Q: What stands out at this site on the bacterial NlpC/P60 domain-containing protein?

A: A phenylalanine on one of its strands, which the binder's first helix rests against. Around it lie a histidine, two prolines, a tyrosine and several charged residues. Both the structures and the binding outcomes discussed here are computed predictions, and none of them has been measured.

Q: Here are the two chains.
Target: MNQAKIYILLWFMVCMSFSCAGHKKAPFDQHIPPEQTRDSQDSLKSNQRKIIAQYAISSLGLPYHWGGNSPETGLDCSGLVVYTHQMADIIVPRTAGAQYENGRIITMQNLQIADLVFFKDMKGNKNYHVGIYMGDGRFIHAPGKGRIITYEFLNTPYFLNRYIGSRSYL
Starting binder, an 86-residue minibinder: MSELEREFTIHASSVRYFLYDHEEEFGEDYEPYMAIIEEALKEGPPMVEEVKELLEEMMKNHPQFREELQKMYEAVLKVLKMYNAQ
Which residues meet?

A: The phenylalanine is the target's F153, touched by the binder's M1, R6, T9 and I10. Further along helix 1, S13 and R16 reach the target's E152, Y17 sits among H141, P143, E152, Y158 and F159, and Y20 lies on K123 and R147. D21 pairs with R162 and hydrogen-bonds to Y158, while E23 pairs with K123.

Q: Round 1 is R6->L, on helix 1. In the start, R6 lies on F153 and forms a salt bridge with the target's D136. What does leucine do?

A: It is predicted to be strongly advantageous, and becomes the running best. L6 gives up the salt bridge but keeps F153. Elsewhere, I10 gains P157 and S14 gains a hydrogen bond to the backbone of Y158, while E23 loses K123. A likely reason is that a nonpolar side chain suits the phenylalanine better than a charged one.

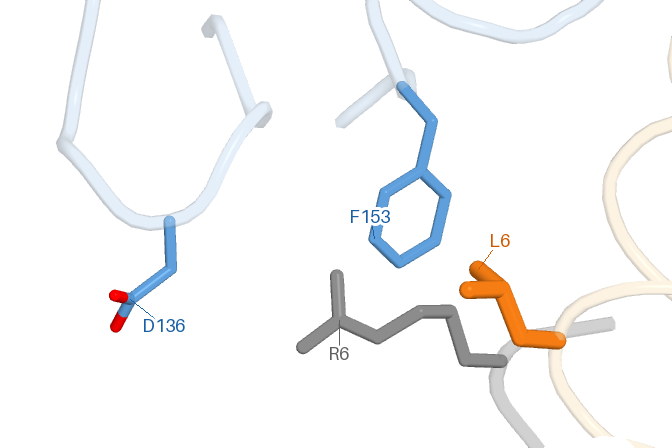
R6->L, with the old side chain in gray, the new one in orange and the target's D136 and F153 in blue. Throughout, dashed lines are the polar contacts of just the one model drawn; the text counts only contacts that most of the models share.

Q: Round 2 is Y20->R. Y20 sits towards the end of helix 1, against R147 in a target loop. Can arginine replace it?

A: No, the mutation is predicted to be severely damaging, and the running best stays. The model no longer places the binder with confidence, so there are no new contacts to read. The probable problem is charge: R20 would bring a second positive group up to R147.

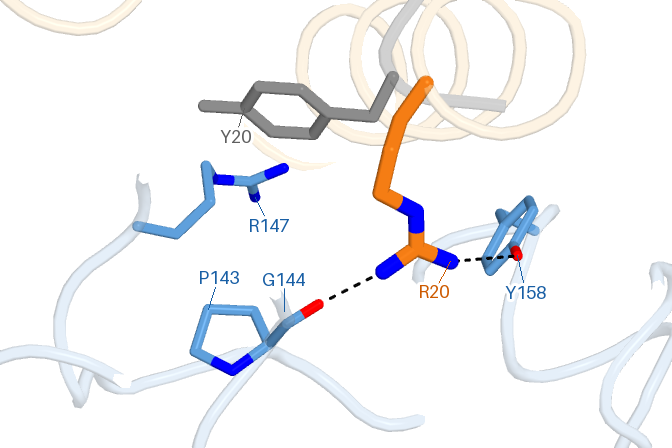
Y20->R, with the target's P143, G144, R147 and Y158.

Q: Round 3 is D21->M. D21 forms a salt bridge with R162 on a target helix, and touches and hydrogen-bonds to Y158. What if it becomes methionine?

A: This is predicted to be severely damaging, and D21 is kept. No reliable placement remains. Methionine has no charge to offer R162, which probably accounts for much of the loss.

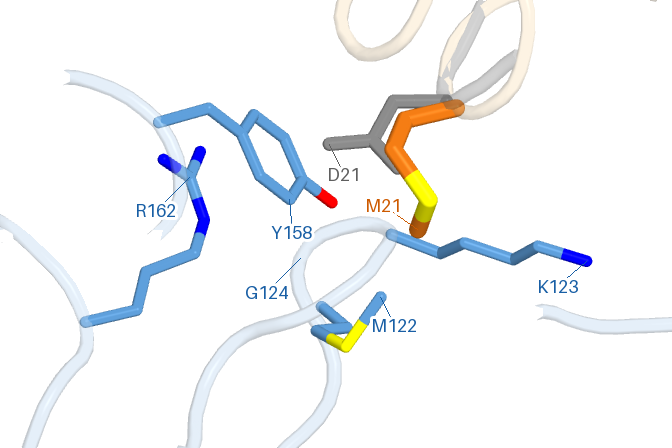
D21->M, laid onto the earlier design's pose, with the target's M122, K123, G124, Y158 and R162.

Q: Round 4 returns to position 20 with Y20->I. This side chain is uncharged, but smaller than tyrosine and not aromatic. How does it fare?

A: It is predicted to be damaging, though less so than arginine there, and Y20 stays. I20 still touches R147, so the contact survives in name. The likely difference is the missing aromatic ring, which can sit favorably against a positively charged arginine.

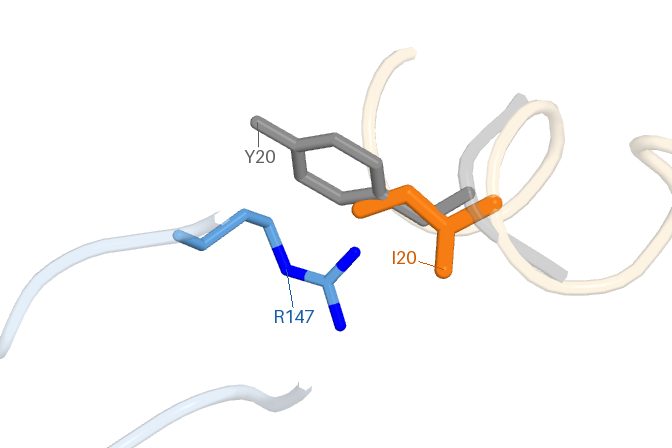
Y20->I, with the target's R147.

Q: Round 5 is I10->K. I10 is in the middle of the contact surface, touching F153, N155, T156 and P157. Does lysine work there?

A: Lysine is predicted to be severely damaging, and the running best is unchanged. The binder loses its confident placement. I10 lies against a largely nonpolar patch that includes F153 and P157, and a positive charge probably pays a price for being buried there.

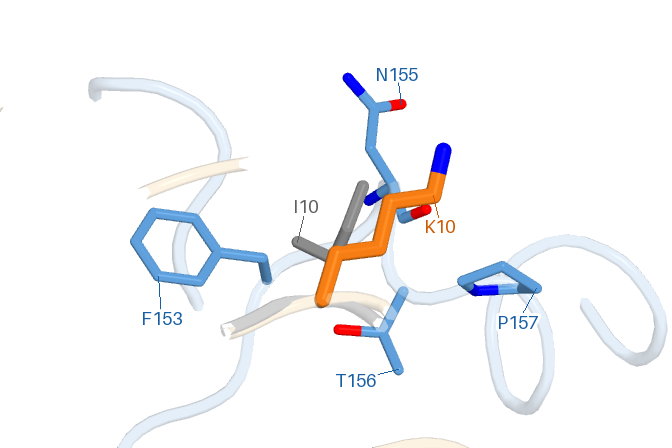
I10->K, laid onto the earlier design's pose, with the target's F153, N155, T156 and P157.

Q: Round 6 is S14->D. S14, one helical turn after I10, touches P157 and hydrogen-bonds to the backbone of Y158. What does aspartate change?

A: The mutation is predicted to be advantageous, and D14 joins L6 in the running best. D14 makes the same two contacts that S14 made, and I10 loses its touch on P157. The listed contacts therefore don't explain the gain.

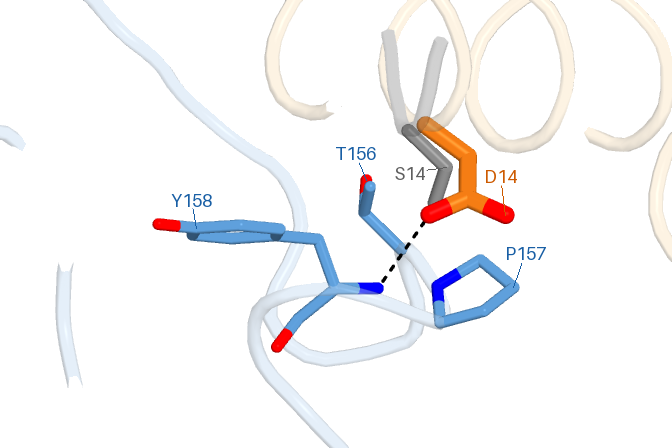
S14->D, with the target's T156, P157 and Y158.

Q: Round 7 is D14->E, which keeps the negative charge and lengthens the side chain. Is the charge enough?

A: Apparently not: glutamate is predicted to be severely damaging, so D14 stays. E14 keeps P157 and the hydrogen bond to the backbone of Y158, and even adds contact with the Y158 side chain, while I10 loses T156. Since the charge is the same, the extra length is the likely culprit, perhaps by disturbing the fit around it.

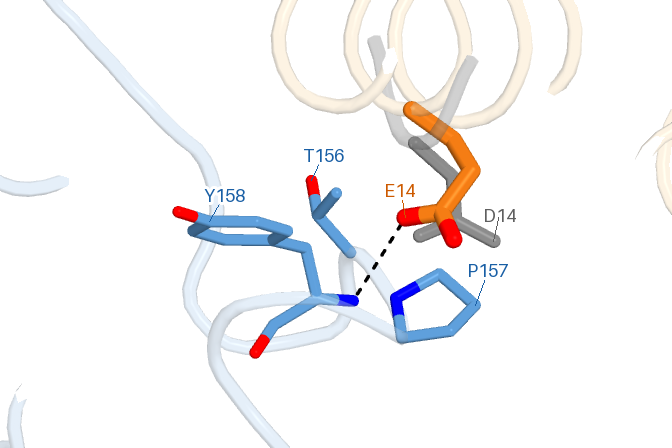
D14->E, with the target's T156, P157 and Y158.

Q: Round 8 is N84->E, far from the others on helix 4, where N84 has no steady contact with the target. Does an added negative charge matter?

A: It is predicted to be neutral, and N84 is kept. E84 has no steady target contact either, which fits the lack of any clear effect.

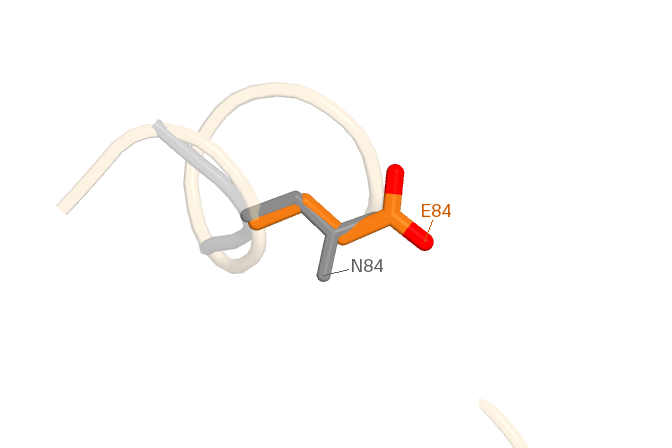
N84->E, where no target residue is close enough to be drawn.

Q: Round 9 is Y20->L, another nonpolar side chain against R147. Does leucine's shape suit the spot?

A: It is predicted to be damaging, to a degree similar to isoleucine, and Y20 remains. L20 still touches R147, but S13 loses its hydrogen bond to E152, and Y17 loses H141 and P143. As with isoleucine, the absent aromatic ring is a plausible reason.

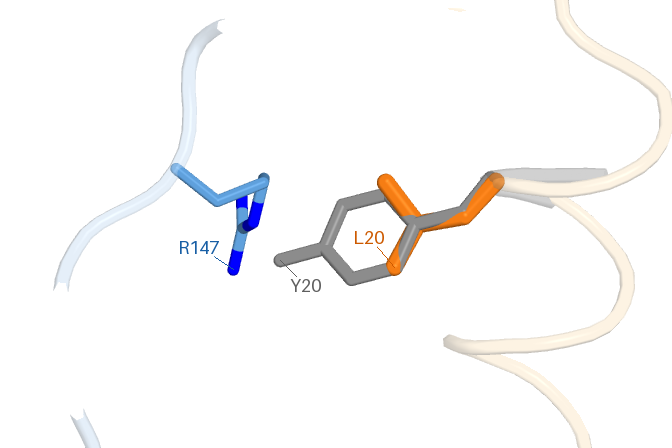
Y20->L, with the target's R147.

Q: Round 10 is Y17->S. Y17 touches H141, P143, Y158 and F159, and hydrogen-bonds to H141. Can a small polar residue stand in?

A: Serine is predicted to be severely damaging, and the running best keeps Y17. No confident placement is left. Serine can still hydrogen-bond, but it is far too small to fill the space of a tyrosine, so lost bulk is the likely cause.

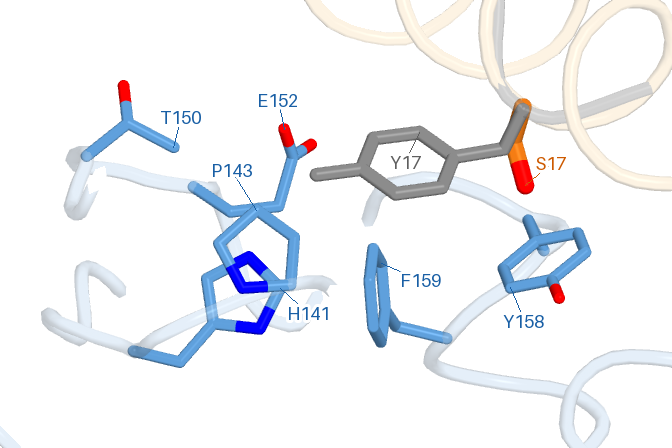
Y17->S, laid onto the earlier design's pose, with the target's H141, P143, T150, E152, Y158 and F159.

Q: Round 11 is D21->Y. In the running best, D21 touches K123 as well as Y158, and keeps its salt bridge with R162. Would an aromatic residue do here?

A: It is predicted to be severely damaging, and D21 stays. Once more the binder has no reliable placement. Tyrosine, like methionine before it, lacks the negative charge that pairs with R162, and neither size nor aromaticity seems to make up for that.

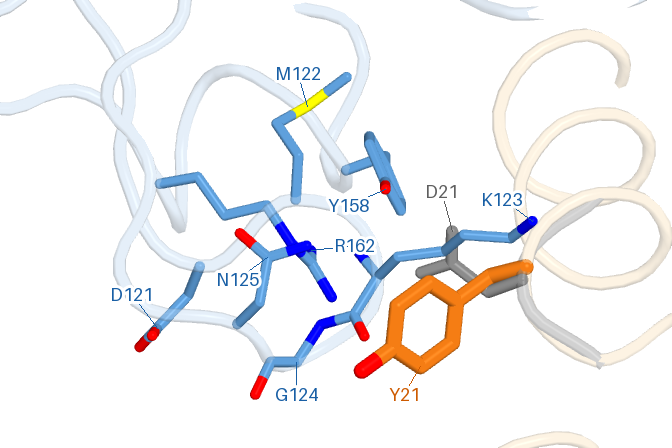
D21->Y, laid onto the earlier design's pose, with the target's D121, M122, K123, G124, N125, Y158 and R162.

Q: Round 12 is L6->M, a swap of one nonpolar side chain for another against F153. Does it matter?

A: Hardly: the mutation is predicted to be tolerated, with no real change, and L6 is kept. M6 still touches F153. I10 loses T156, and Y17 loses H141 and P143, yet the prediction barely moves. The similar nonpolar character of the two side chains probably explains why.

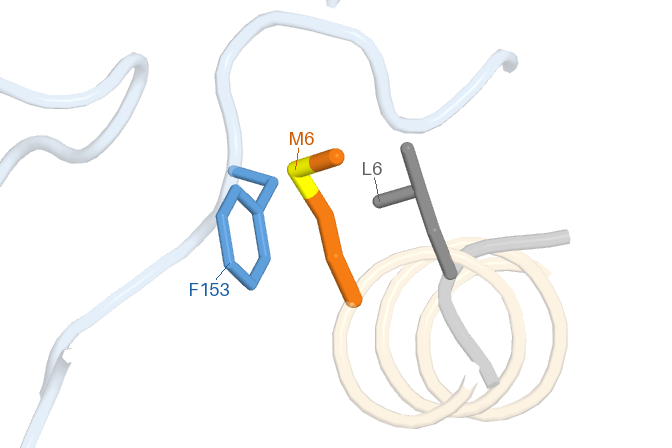
L6->M, with the target's F153.

Q: Round 13 is S13->E. S13 hydrogen-bonds to E152 on a target strand. What happens with glutamate?

A: Glutamate is predicted to be severely damaging, and S13 stays. The confident placement disappears. E13 would set a negative charge near the target's own negative E152, and repulsion is the likely reason.

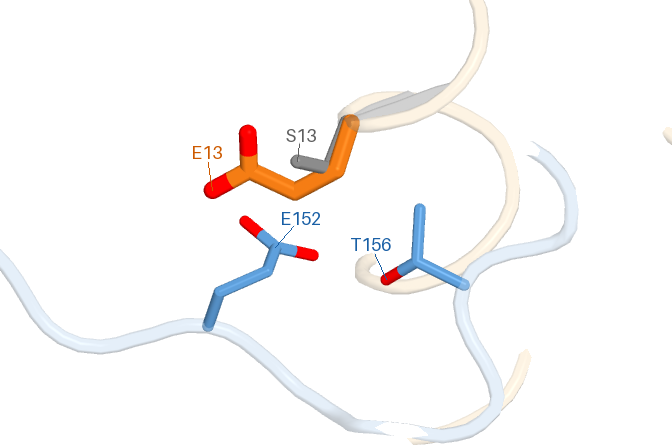
S13->E, laid onto the earlier design's pose, with the target's E152 and T156.

Q: Round 14 is R16->Y. R16 forms a salt bridge with that same E152. Can tyrosine find something else to hold?

A: It does, yet the mutation is predicted to be severely damaging, and R16 is kept. Y16 touches and hydrogen-bonds to R147, Y20 gains K123, and E23 regains its salt bridge with K123. Against that, the salt bridge with E152 is gone and Y17 loses H141. Leaving E152's charge unpaired may cost more than the new contacts return.

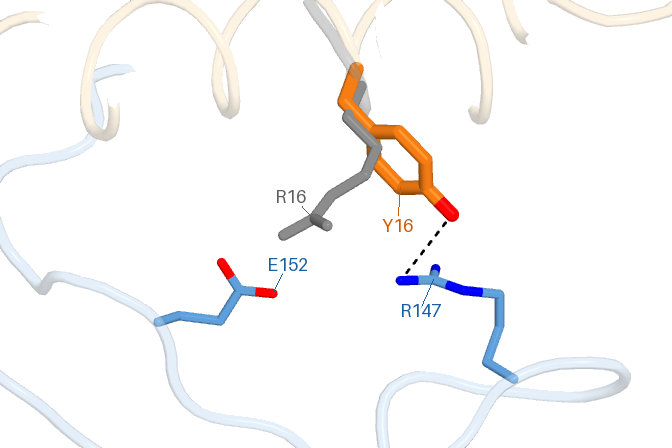
R16->Y, with the target's R147 and E152.

Q: Round 15 is I10->M. I10 now touches F153, N155 and T156, and methionine is nonpolar too. Is it interchangeable here?

A: No, it is predicted to be severely damaging, and I10 stays. M10 touches the same three target residues, so the contacts don't account for the drop. Nonpolar character alone is evidently not enough at this position.

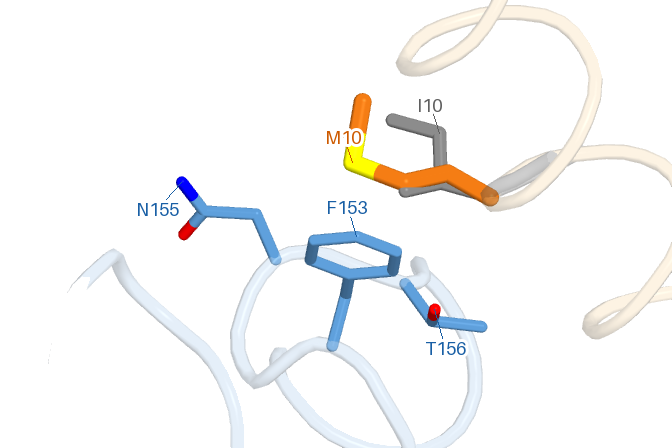
I10->M, with the target's F153, N155 and T156.

Q: Round 16 is L6->Y. This keeps a large side chain against F153 but adds a ring and a hydroxyl. What comes of it?

A: Tyrosine is predicted to be advantageous, and Y6 enters the running best. It still touches F153 and now hydrogen-bonds to N155 in the neighboring loop, while the backbone of D21 gains a hydrogen bond to K123. Y6 probably helps by pairing an aromatic face with a polar group.

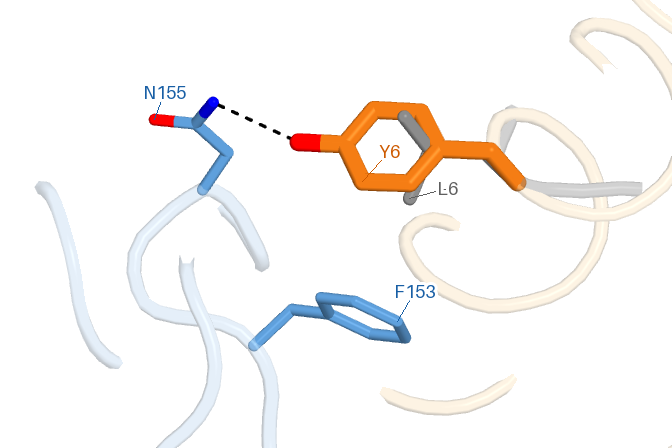
L6->Y, with the target's F153 and N155.

Q: Which design is the overall best, then?

A: The one that carries Y6 and D14, which differs from the start by R6->Y and S14->D. It is predicted to bind far better than the start, with a confident interface, though whether it really binds is unknown.
Final binder: MSELEYEFTIHASDVRYFLYDHEEEFGEDYEPYMAIIEEALKEGPPMVEEVKELLEEMMKNHPQFREELQKMYEAVLKVLKMYNAQ

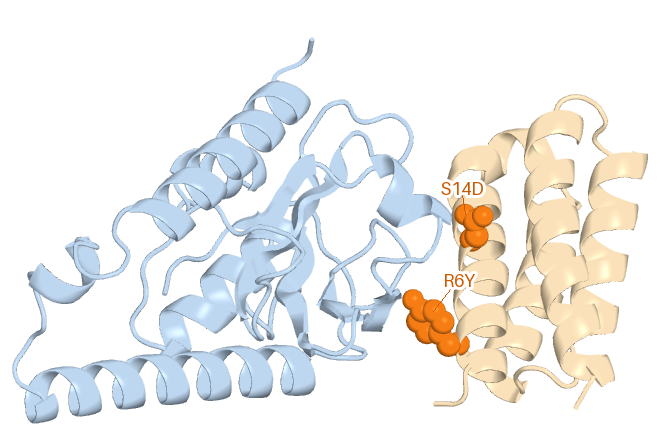
The whole final complex, with the target in pale blue, the binder in pale orange and the side chains that differ from the start as orange spheres.

Q: What does this target want from a binder?

A: The predictions favor one helix carrying the interface, with a different demand at each position. Facing F153, position 6 favors an uncharged side chain: leucine and methionine score alike, both ahead of arginine, and tyrosine, which also reaches N155, does best. Position 10 favors isoleucine; lysine and even methionine are predicted to fail, the latter for reasons the contacts don't show.

Beside P157 and Y158, position 14 favors the short, acidic aspartate over serine, and the longer glutamate is to be avoided. Position 17 wants tyrosine's bulk among H141, P143, Y158 and F159, though serine is the sole replacement tried. Against R147, position 20 favors tyrosine; isoleucine and leucine are weaker in prediction, and arginine is worse still.

Charge matters at the remaining positions. Position 21 favors aspartate, which pairs with R162, over methionine or tyrosine. Near E152, the predictions favor a small serine at 13 and arginine at 16, and they warn against a negative charge at 13. Arginine's salt bridge is not among the final design's listed contacts, so that part of the explanation is less sure. Position 84, away from the target, appears to matter little.